The target is osmotically inducible protein C (OsmC) from Pseudomonadota. Its site combines a helical surface with a neighboring β-strand whose backbone is open to hydrogen bonding. The binder is a nanobody, numbered sequentially along its chain rather than by an antibody convention. All structures here are computed, and every effect on binding is a prediction rather than a measurement.

Target sequence: MKGTNPEELIGAAHAACFSMALSLMLSEEGYTATSIDTTAVVTLNKTDGGFAITDIALQSQIVLPDVSPAAFDEIIQKAKAGCPVIAGAEGQHYPRYQLNP

Starting nanobody: QVQLQESGGGLVQPGGSLRLSCAASGDIFRILAMGWYRQAPGHQRELVAVKYDDGSTKYTESVKGRFTISRDNARKMVYLQMNSLKPEDTAVYYCNAELVEGRGREVTVRLYWGQGTQVTVSS

In the starting model, the binder's CDR3 loop runs alongside the target strand from Thr34 to Val42 and lays side chains against the helix bearing Ala12, Ala15 and Ala16. Each design is made from the running best and compared with it, beginning with the starting nanobody.

## Design 1: Y52V + V107A

Binder Tyr52, in CDR2, rests against target Met20. Binder Val107, in CDR3, touches target Glu8 and Ala12 and forms a backbone hydrogen bond with Ala40. The Y52V + V107A variant is predicted to associate less readily than the running best and is set aside. Its placement on the target is uncertain. Both edits shrink a side chain, so lost nonpolar contact is plausible, but their effects cannot be separated.

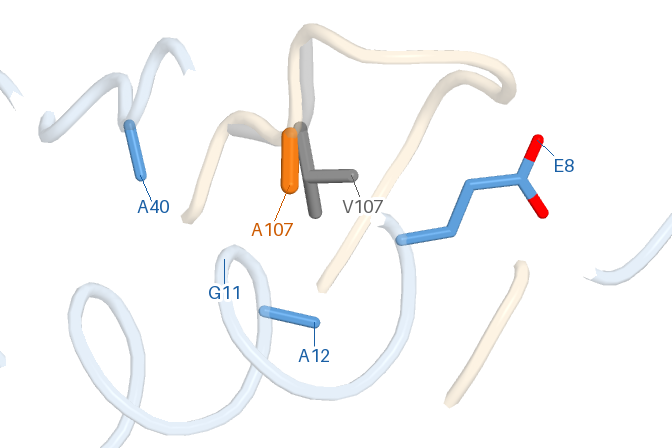
V107A near target Glu8, Gly11, Ala12 and Ala40, with the old side chain in gray, the new one in orange and target residues in blue. Each close-up shows one of several predicted models, with close polar atoms joined by dashes; the text follows the consensus of the predictions, so the two can differ.

## Design 2: R103F + R110K

Both positions lie in CDR3, where Arg103 grazes target Glu8 and Arg110 forms a salt bridge with target Asp37. The variant's predicted affinity sinks far below the running best, and the edits are dropped. No reliable pose emerges. Lysine keeps the charge but lacks arginine's reach and broad hydrogen-bonding group, which may matter at Asp37. The loss could also come from R103F.

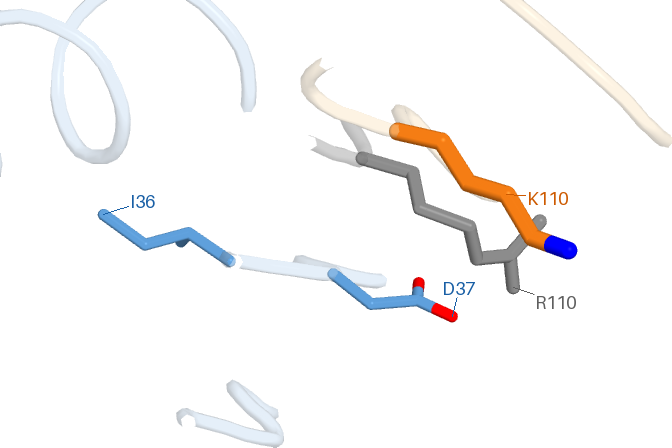
R110K near target Ile36 and Asp37.

## Design 3: R110S

This edit alone replaces binder Arg110, the salt-bridge partner of target Asp37. Predicted binding suffers greatly, so arginine stays. The model cannot place the variant with confidence. Serine is short and uncharged, and the result suggests that a long, basic side chain reaching Asp37 helps secure CDR3 beside the strand.

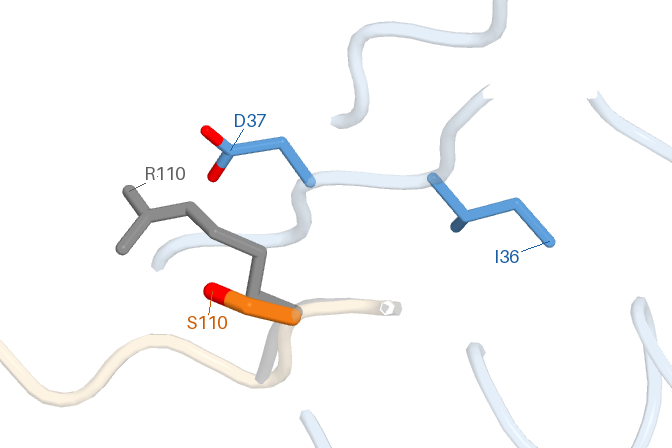
R110S near target Ile36 and Asp37, with the variant superimposed on the earlier pose.

## Design 4: K58Y + L111P

Binder Lys58, in CDR2, brushes target Leu24, Ser27 and Glu28. Binder Leu111, in CDR3, touches target Ala33, Ser35 and Ile36 and pairs with the Ile36 backbone. The model estimates that K58Y + L111P sharply diminishes binding, and neither edit is kept. The binding geometry is unresolved. Proline lacks an amide hydrogen and fits poorly within a strand, so it probably disrupts the pairing as well as removing leucine's bulk. K58Y may also contribute.

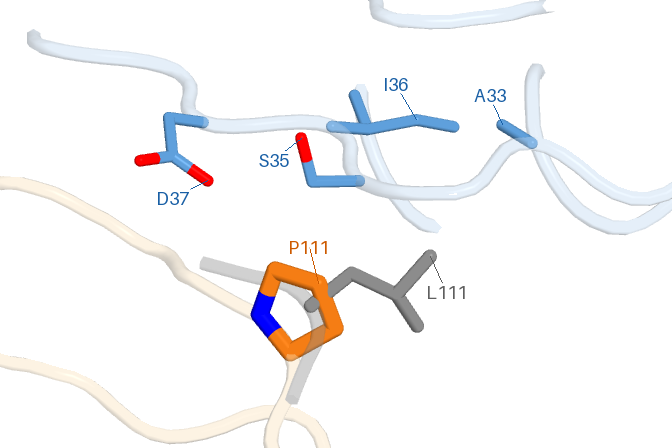
L111P near target Ala33, Ser35, Ile36 and Asp37.

## Design 5: R105Q

Binder Arg105, in CDR3, makes a backbone hydrogen bond with target Val42 and lies against Leu44. Binding with R105Q is expected to worsen greatly, and the edit is discarded. No dependable pose is found. Glutamine could make the same backbone bond, so the side chain seems to matter, perhaps through its length or its positive charge near target Glu7.

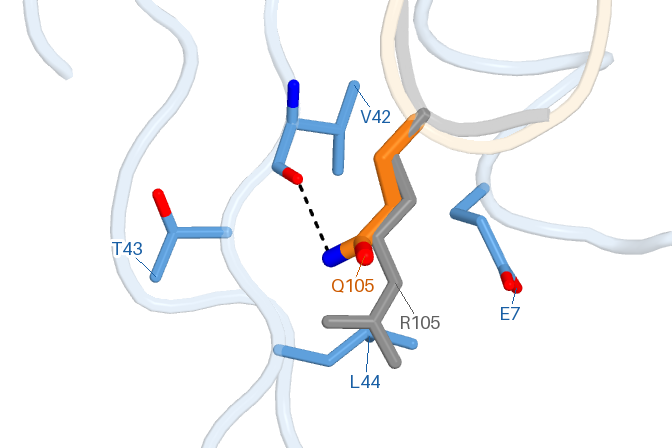
R105Q near target Glu7, Val42, Thr43 and Leu44.

## Design 6: F29S

Binder Phe29, in CDR1, makes only glancing contact with target Thr4, Leu9 and Ala12. The F29S variant is predicted to associate more readily and becomes the running best.

Ser29 has no lasting contact with the target, but the pose shifts. In the binder's framework, Tyr37 moves from target Thr32 to Met20, and Gln44 now lies against target Glu28 and hydrogen-bonds to it. Binder Leu32 loses its close fit against target Ala16 and Met20. Removing a bulky, poorly engaged ring may let the nanobody settle into a more favorable orientation.

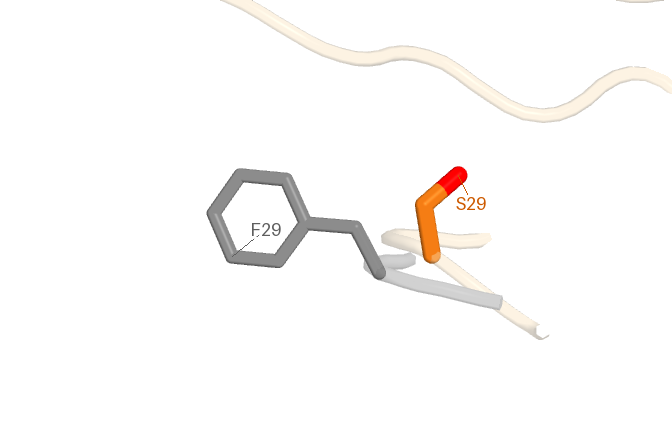
F29S with the two binders superimposed, and no target residue close enough to be drawn.

## Design 7: R30G + L32A

In CDR1, Arg30 brushes target Met1 and Glu8, and Leu32 now only grazes target Ala16. The variant's predicted affinity stays about level with the running best, so the edits are not carried forward. Neither new residue holds a contact. Binder Trp113 gains a backbone-to-backbone hydrogen bond with target Thr34, while binder Val107 and Thr108 lose side-chain packing with target Gly11 and Thr39, respectively. The old CDR1 side chains appear to contribute little.

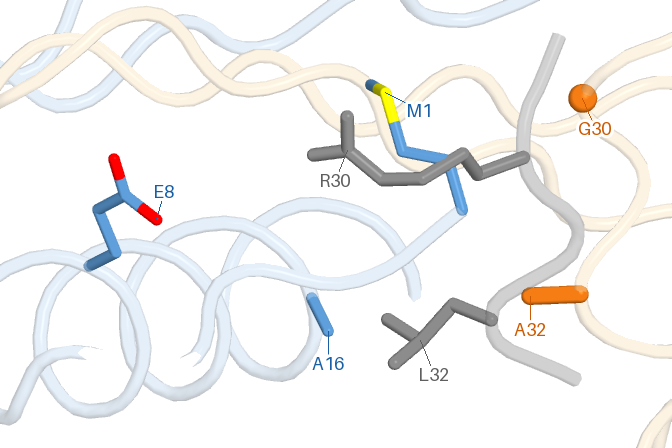
R30G + L32A near target Met1, Glu8 and Ala16.

## Design 8: V107T + T108L

Binder Val107 touches target Glu8, Gly11 and Ala12 and pairs with the Ala40 backbone. Binder Thr108 lies against target Thr39 and hydrogen-bonds to it. Predicted binding suffers heavily, and both edits are dropped. The pose is uncertain. The edits put a hydroxyl into a largely nonpolar contact and remove one from a polar contact, and either mismatch could account for the loss.

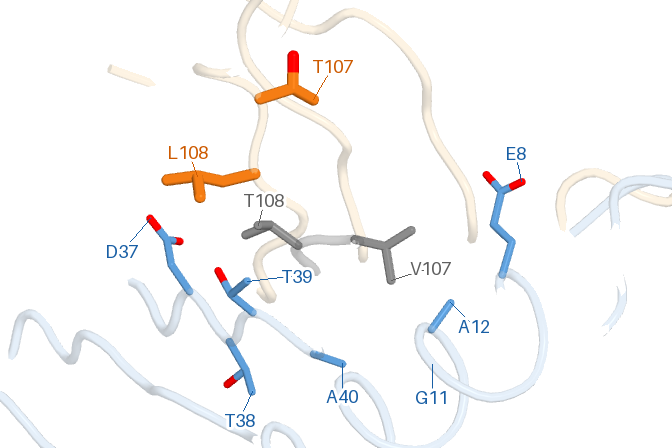
V107T + T108L near target Glu8, Gly11, Ala12, Thr39 and Ala40, with the variant superimposed on the earlier pose.

## Design 9: V109L + L111S

Binder Val109 sits against target Ala12, Ala15 and Ala16, while binder Leu111 now meets Ser19 and Met20. Their backbones pair with target Thr38 and Ile36, respectively. The model estimates that V109L + L111S greatly diminishes binding, so the running best stands. No trustworthy complex forms. Leucine may crowd the alanine patch, and serine probably leaves Met20 poorly covered, but neither effect is isolated.

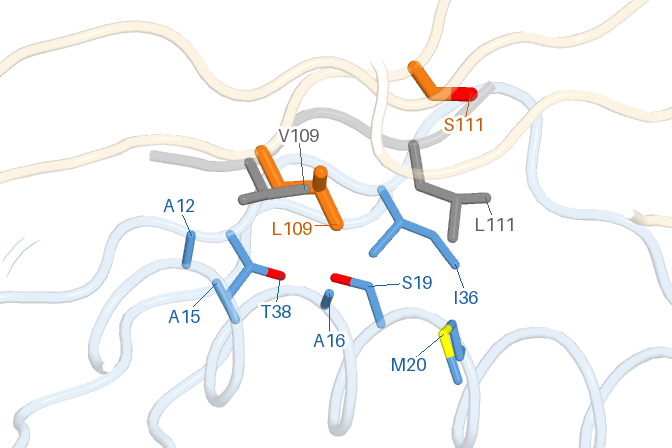
V109L + L111S near target Ala12, Ala15, Ala16, Ser19, Met20, Ile36 and Thr38.

## Design 10: G104Y

Binder Gly104, in CDR3, hydrogen-bonds through its backbone to target Glu8. Binding with G104Y is expected to worsen sharply, and glycine is retained. The model finds no convincing placement. Glycine permits tight turns and close approach, so tyrosine may distort the loop or collide with the target around Glu8.

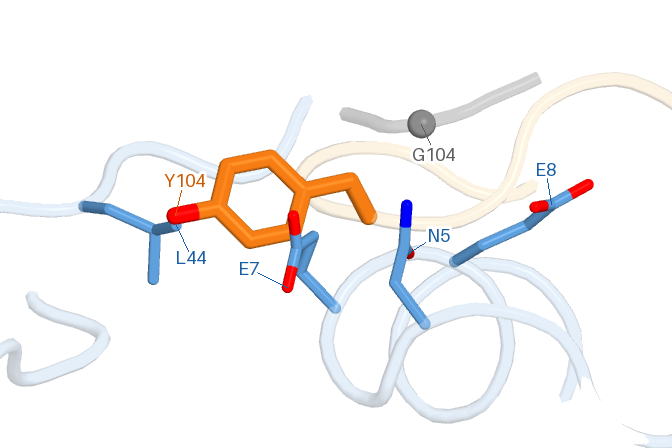
G104Y near target Asn5, Glu7, Glu8 and Leu44, with the variant superimposed on the earlier pose.

## Design 11: R30K + V109F

Binder Arg30 lightly touches target Met1 and Glu8, and binder Val109 covers target Ala12, Ala15 and Ala16. The R30K + V109F variant is predicted to associate far less readily and is set aside. Its pose is unresolved. R30K is a conservative change at the periphery, making V109F the likelier cause. As with leucine in design 9, a larger side chain may not fit while the backbone stays paired with target Thr38.

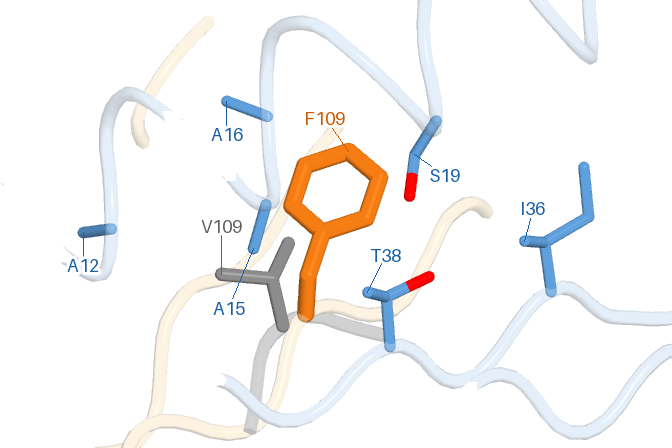
V109F near target Ala12, Ala15, Ala16, Ser19, Ile36 and Thr38.

## Design 12: R30G

Here binder Arg30, which skims target Met1 and Glu8, is changed by itself. The variant's predicted affinity remains close to the running best, and the edit is not adopted. Gly30 makes no persistent contact, and binder Val107 loses touch with target Gly11. Despite the opposite charges, the loose encounter between Arg30 and Glu8 seems dispensable.

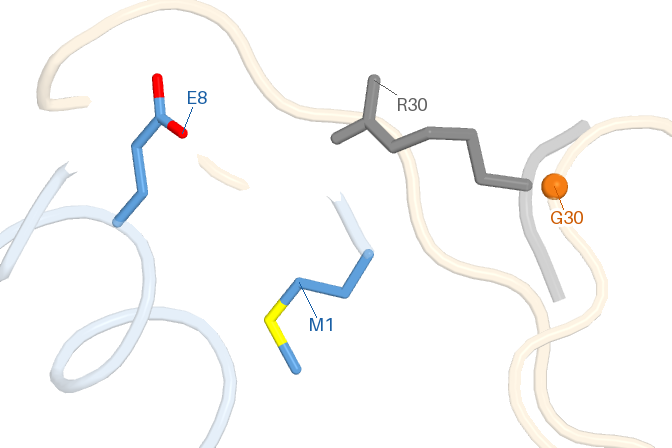
R30G near target Met1 and Glu8.

## Design 13: L32A + A33L

In CDR1, Leu32 grazes target Ala16, and Ala33 has no regular contact with the target. Predicted binding improves greatly, and this design, which also carries F29S, becomes the running best.

Neither new side chain engages the target consistently. Binder Trp113 gains the backbone-to-backbone bond with target Thr34, and binder Val107 and Thr108 lose packing with target Gly11 and Thr39. The same changes accompany the level result of design 7, so the contacts do not explain the gain. That comparison points to A33L or to the combination, perhaps through packing within the nanobody that supports its loops, but A33L is not tested alone.

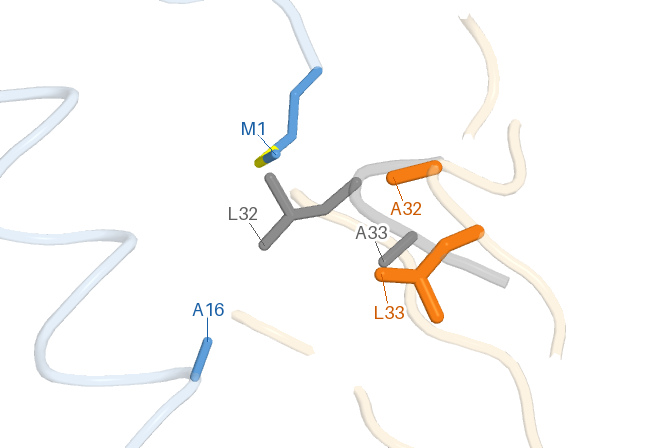
L32A + A33L near target Met1 and Ala16.

## Design 14: R103G + R105L

Binder Arg103 brushes target Glu8. Binder Arg105 lies against target Val42 and Leu44 and pairs with the Val42 backbone. The model estimates that R103G + R105L markedly diminishes binding, and both arginines stay.

Gly103 still grazes Glu8, and Leu105 keeps the old contacts while adding one with target Glu7, so lost contacts do not account for the result. Removing positive charge near these glutamates may be responsible, in line with R105Q. Added flexibility from glycine is also possible.

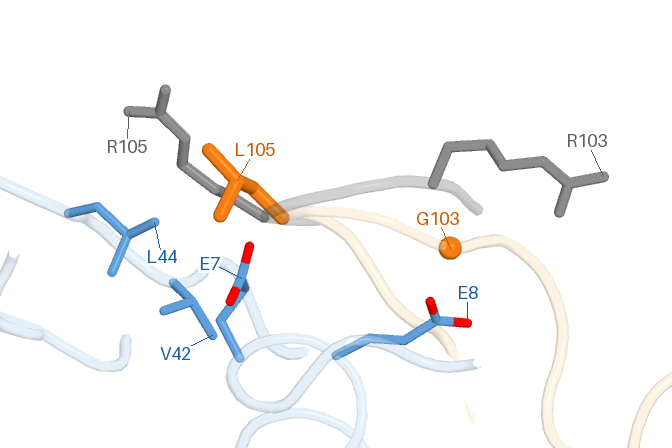
R103G + R105L near target Glu7, Glu8, Val42 and Leu44.

## Design 15: G104Y + E106D

Binder Gly104 makes its backbone hydrogen bond to target Glu8, and binder Glu106 lies across target Thr39 and Val41. Binding with G104Y + E106D is expected to worsen greatly, and the pair is dropped. No reliable pose is obtained. Aspartate offers less reach than glutamate, but G104Y alone causes a large loss in design 10, so little can be concluded about E106D.

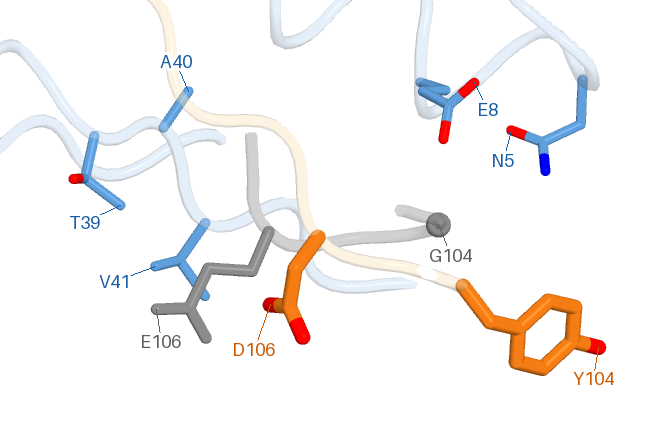
G104Y + E106D near target Asn5, Glu8, Thr39, Ala40 and Val41, with the variant superimposed on the earlier pose.

## Design 16: L111A

Binder Leu111 rests against target Ser19 and Met20 and pairs with the Ile36 backbone. The L111A variant is predicted to associate far less readily, so leucine is kept. The model cannot settle on a pose. Alanine can still form backbone hydrogen bonds, which suggests that leucine's nonpolar bulk is needed against the helix. The losses in the designs carrying proline or serine here fit that reading.

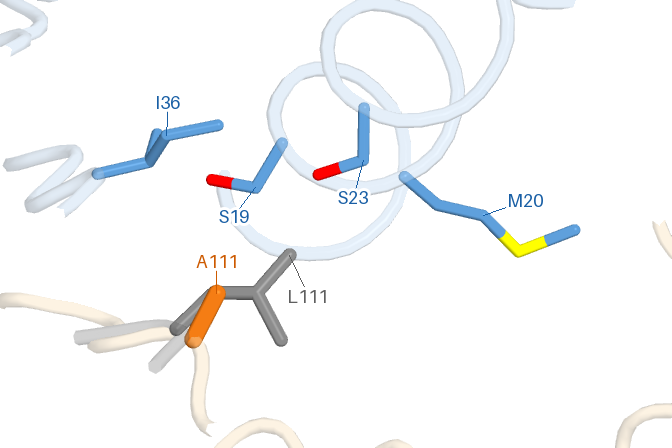
L111A near target Ser19, Met20, Ser23 and Ile36.

## Design 17: R30S

In the running best, binder Arg30 lies against target Lys2, bringing like charges together. The variant's predicted affinity stays roughly level, and the edit is not carried forward. Ser30 has no sustained contact with the target. Relief of repulsion may offset the lost packing, or both may be minor at this edge of the interface, as R30G also suggests.

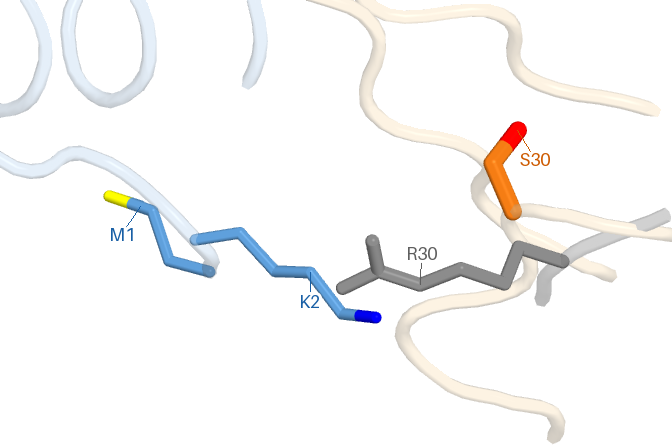
R30S near target Met1 and Lys2.

## Design 18: T108I + Y112K

In CDR3, Thr108 hydrogen-bonds to target Thr39 and Tyr112 rests against target Ser35. Predicted binding suffers severely, and neither edit is kept. The placement is again uncertain. Isoleucine preserves threonine's branching but, like leucine in design 8, lacks its hydroxyl. This is consistent with a need for the Thr39 bond, although losing the aromatic ring at 112 could also be responsible.

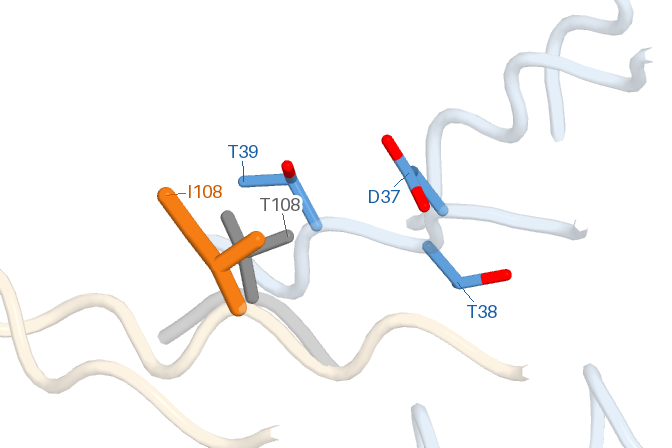
T108I near target Asp37, Thr38 and Thr39, with the variant superimposed on the earlier pose.

## Design 19: D53N

Binder Asp53, in CDR2, has no lasting contact with the target. The model estimates that D53N greatly diminishes binding, and aspartate stays. Asn53 also stays clear of the target, so the contacts offer no explanation. The negative charge may help organize the nanobody's own loops.

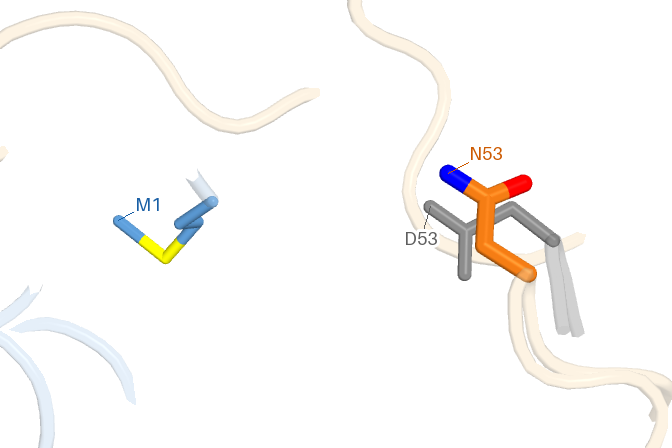
D53N near target Met1.

## The resulting design

The best design overall is design 13, carrying F29S + L32A + A33L. It is predicted to bind far better than the starting nanobody, with moderate confidence in the modeled interface.

Final nanobody: QVQLQESGGGLVQPGGSLRLSCAASGDISRIALMGWYRQAPGHQRELVAVKYDDGSTKYTESVKGRFTISRDNARKMVYLQMNSLKPEDTAVYYCNAELVEGRGREVTVRLYWGQGTQVTVSS

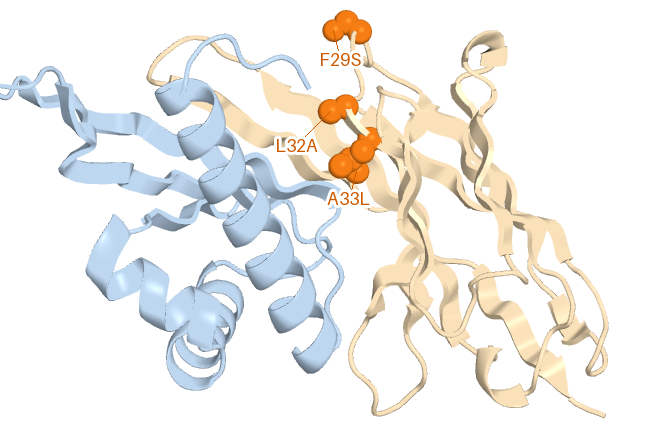
The whole final complex, with the target in pale blue, the binder in pale orange and side chains that differ from the start as orange spheres.

## What the target asks of a binder

The predictions favor a CDR3 that extends the target's sheet, with binder residues 105, 107, 109, 111 and 113 pairing with the backbones of target Val42, Ala40, Thr38, Ile36 and Thr34. Single edits give the clearest side-chain preferences: glycine at binder position 104 beside target Glu8, arginine at 105 by Val42 and Leu44, arginine at 110 opposite Asp37, and leucine at 111 against Ser19 and Met20. Paired edits suggest, less firmly, compact valines at 107 and 109 against the alanine-rich helix, and a hydroxyl at 108 for target Thr39.

The framework completes the modeled interface, with binder Tyr37, Arg45 and Trp113 covering the surface around target Met20, Leu24 and Thr32, and binder Gln44 bonding to target Glu28. Away from direct contact, the predictions favor serine at binder position 29, Ala32 together with Leu33, and aspartate at 53, while position 30 tolerates small residues. They disfavor proline in the paired strand, added bulk at 104 or 109, a smaller side chain at 111, and loss of the CDR3 arginines facing the target's acidic residues.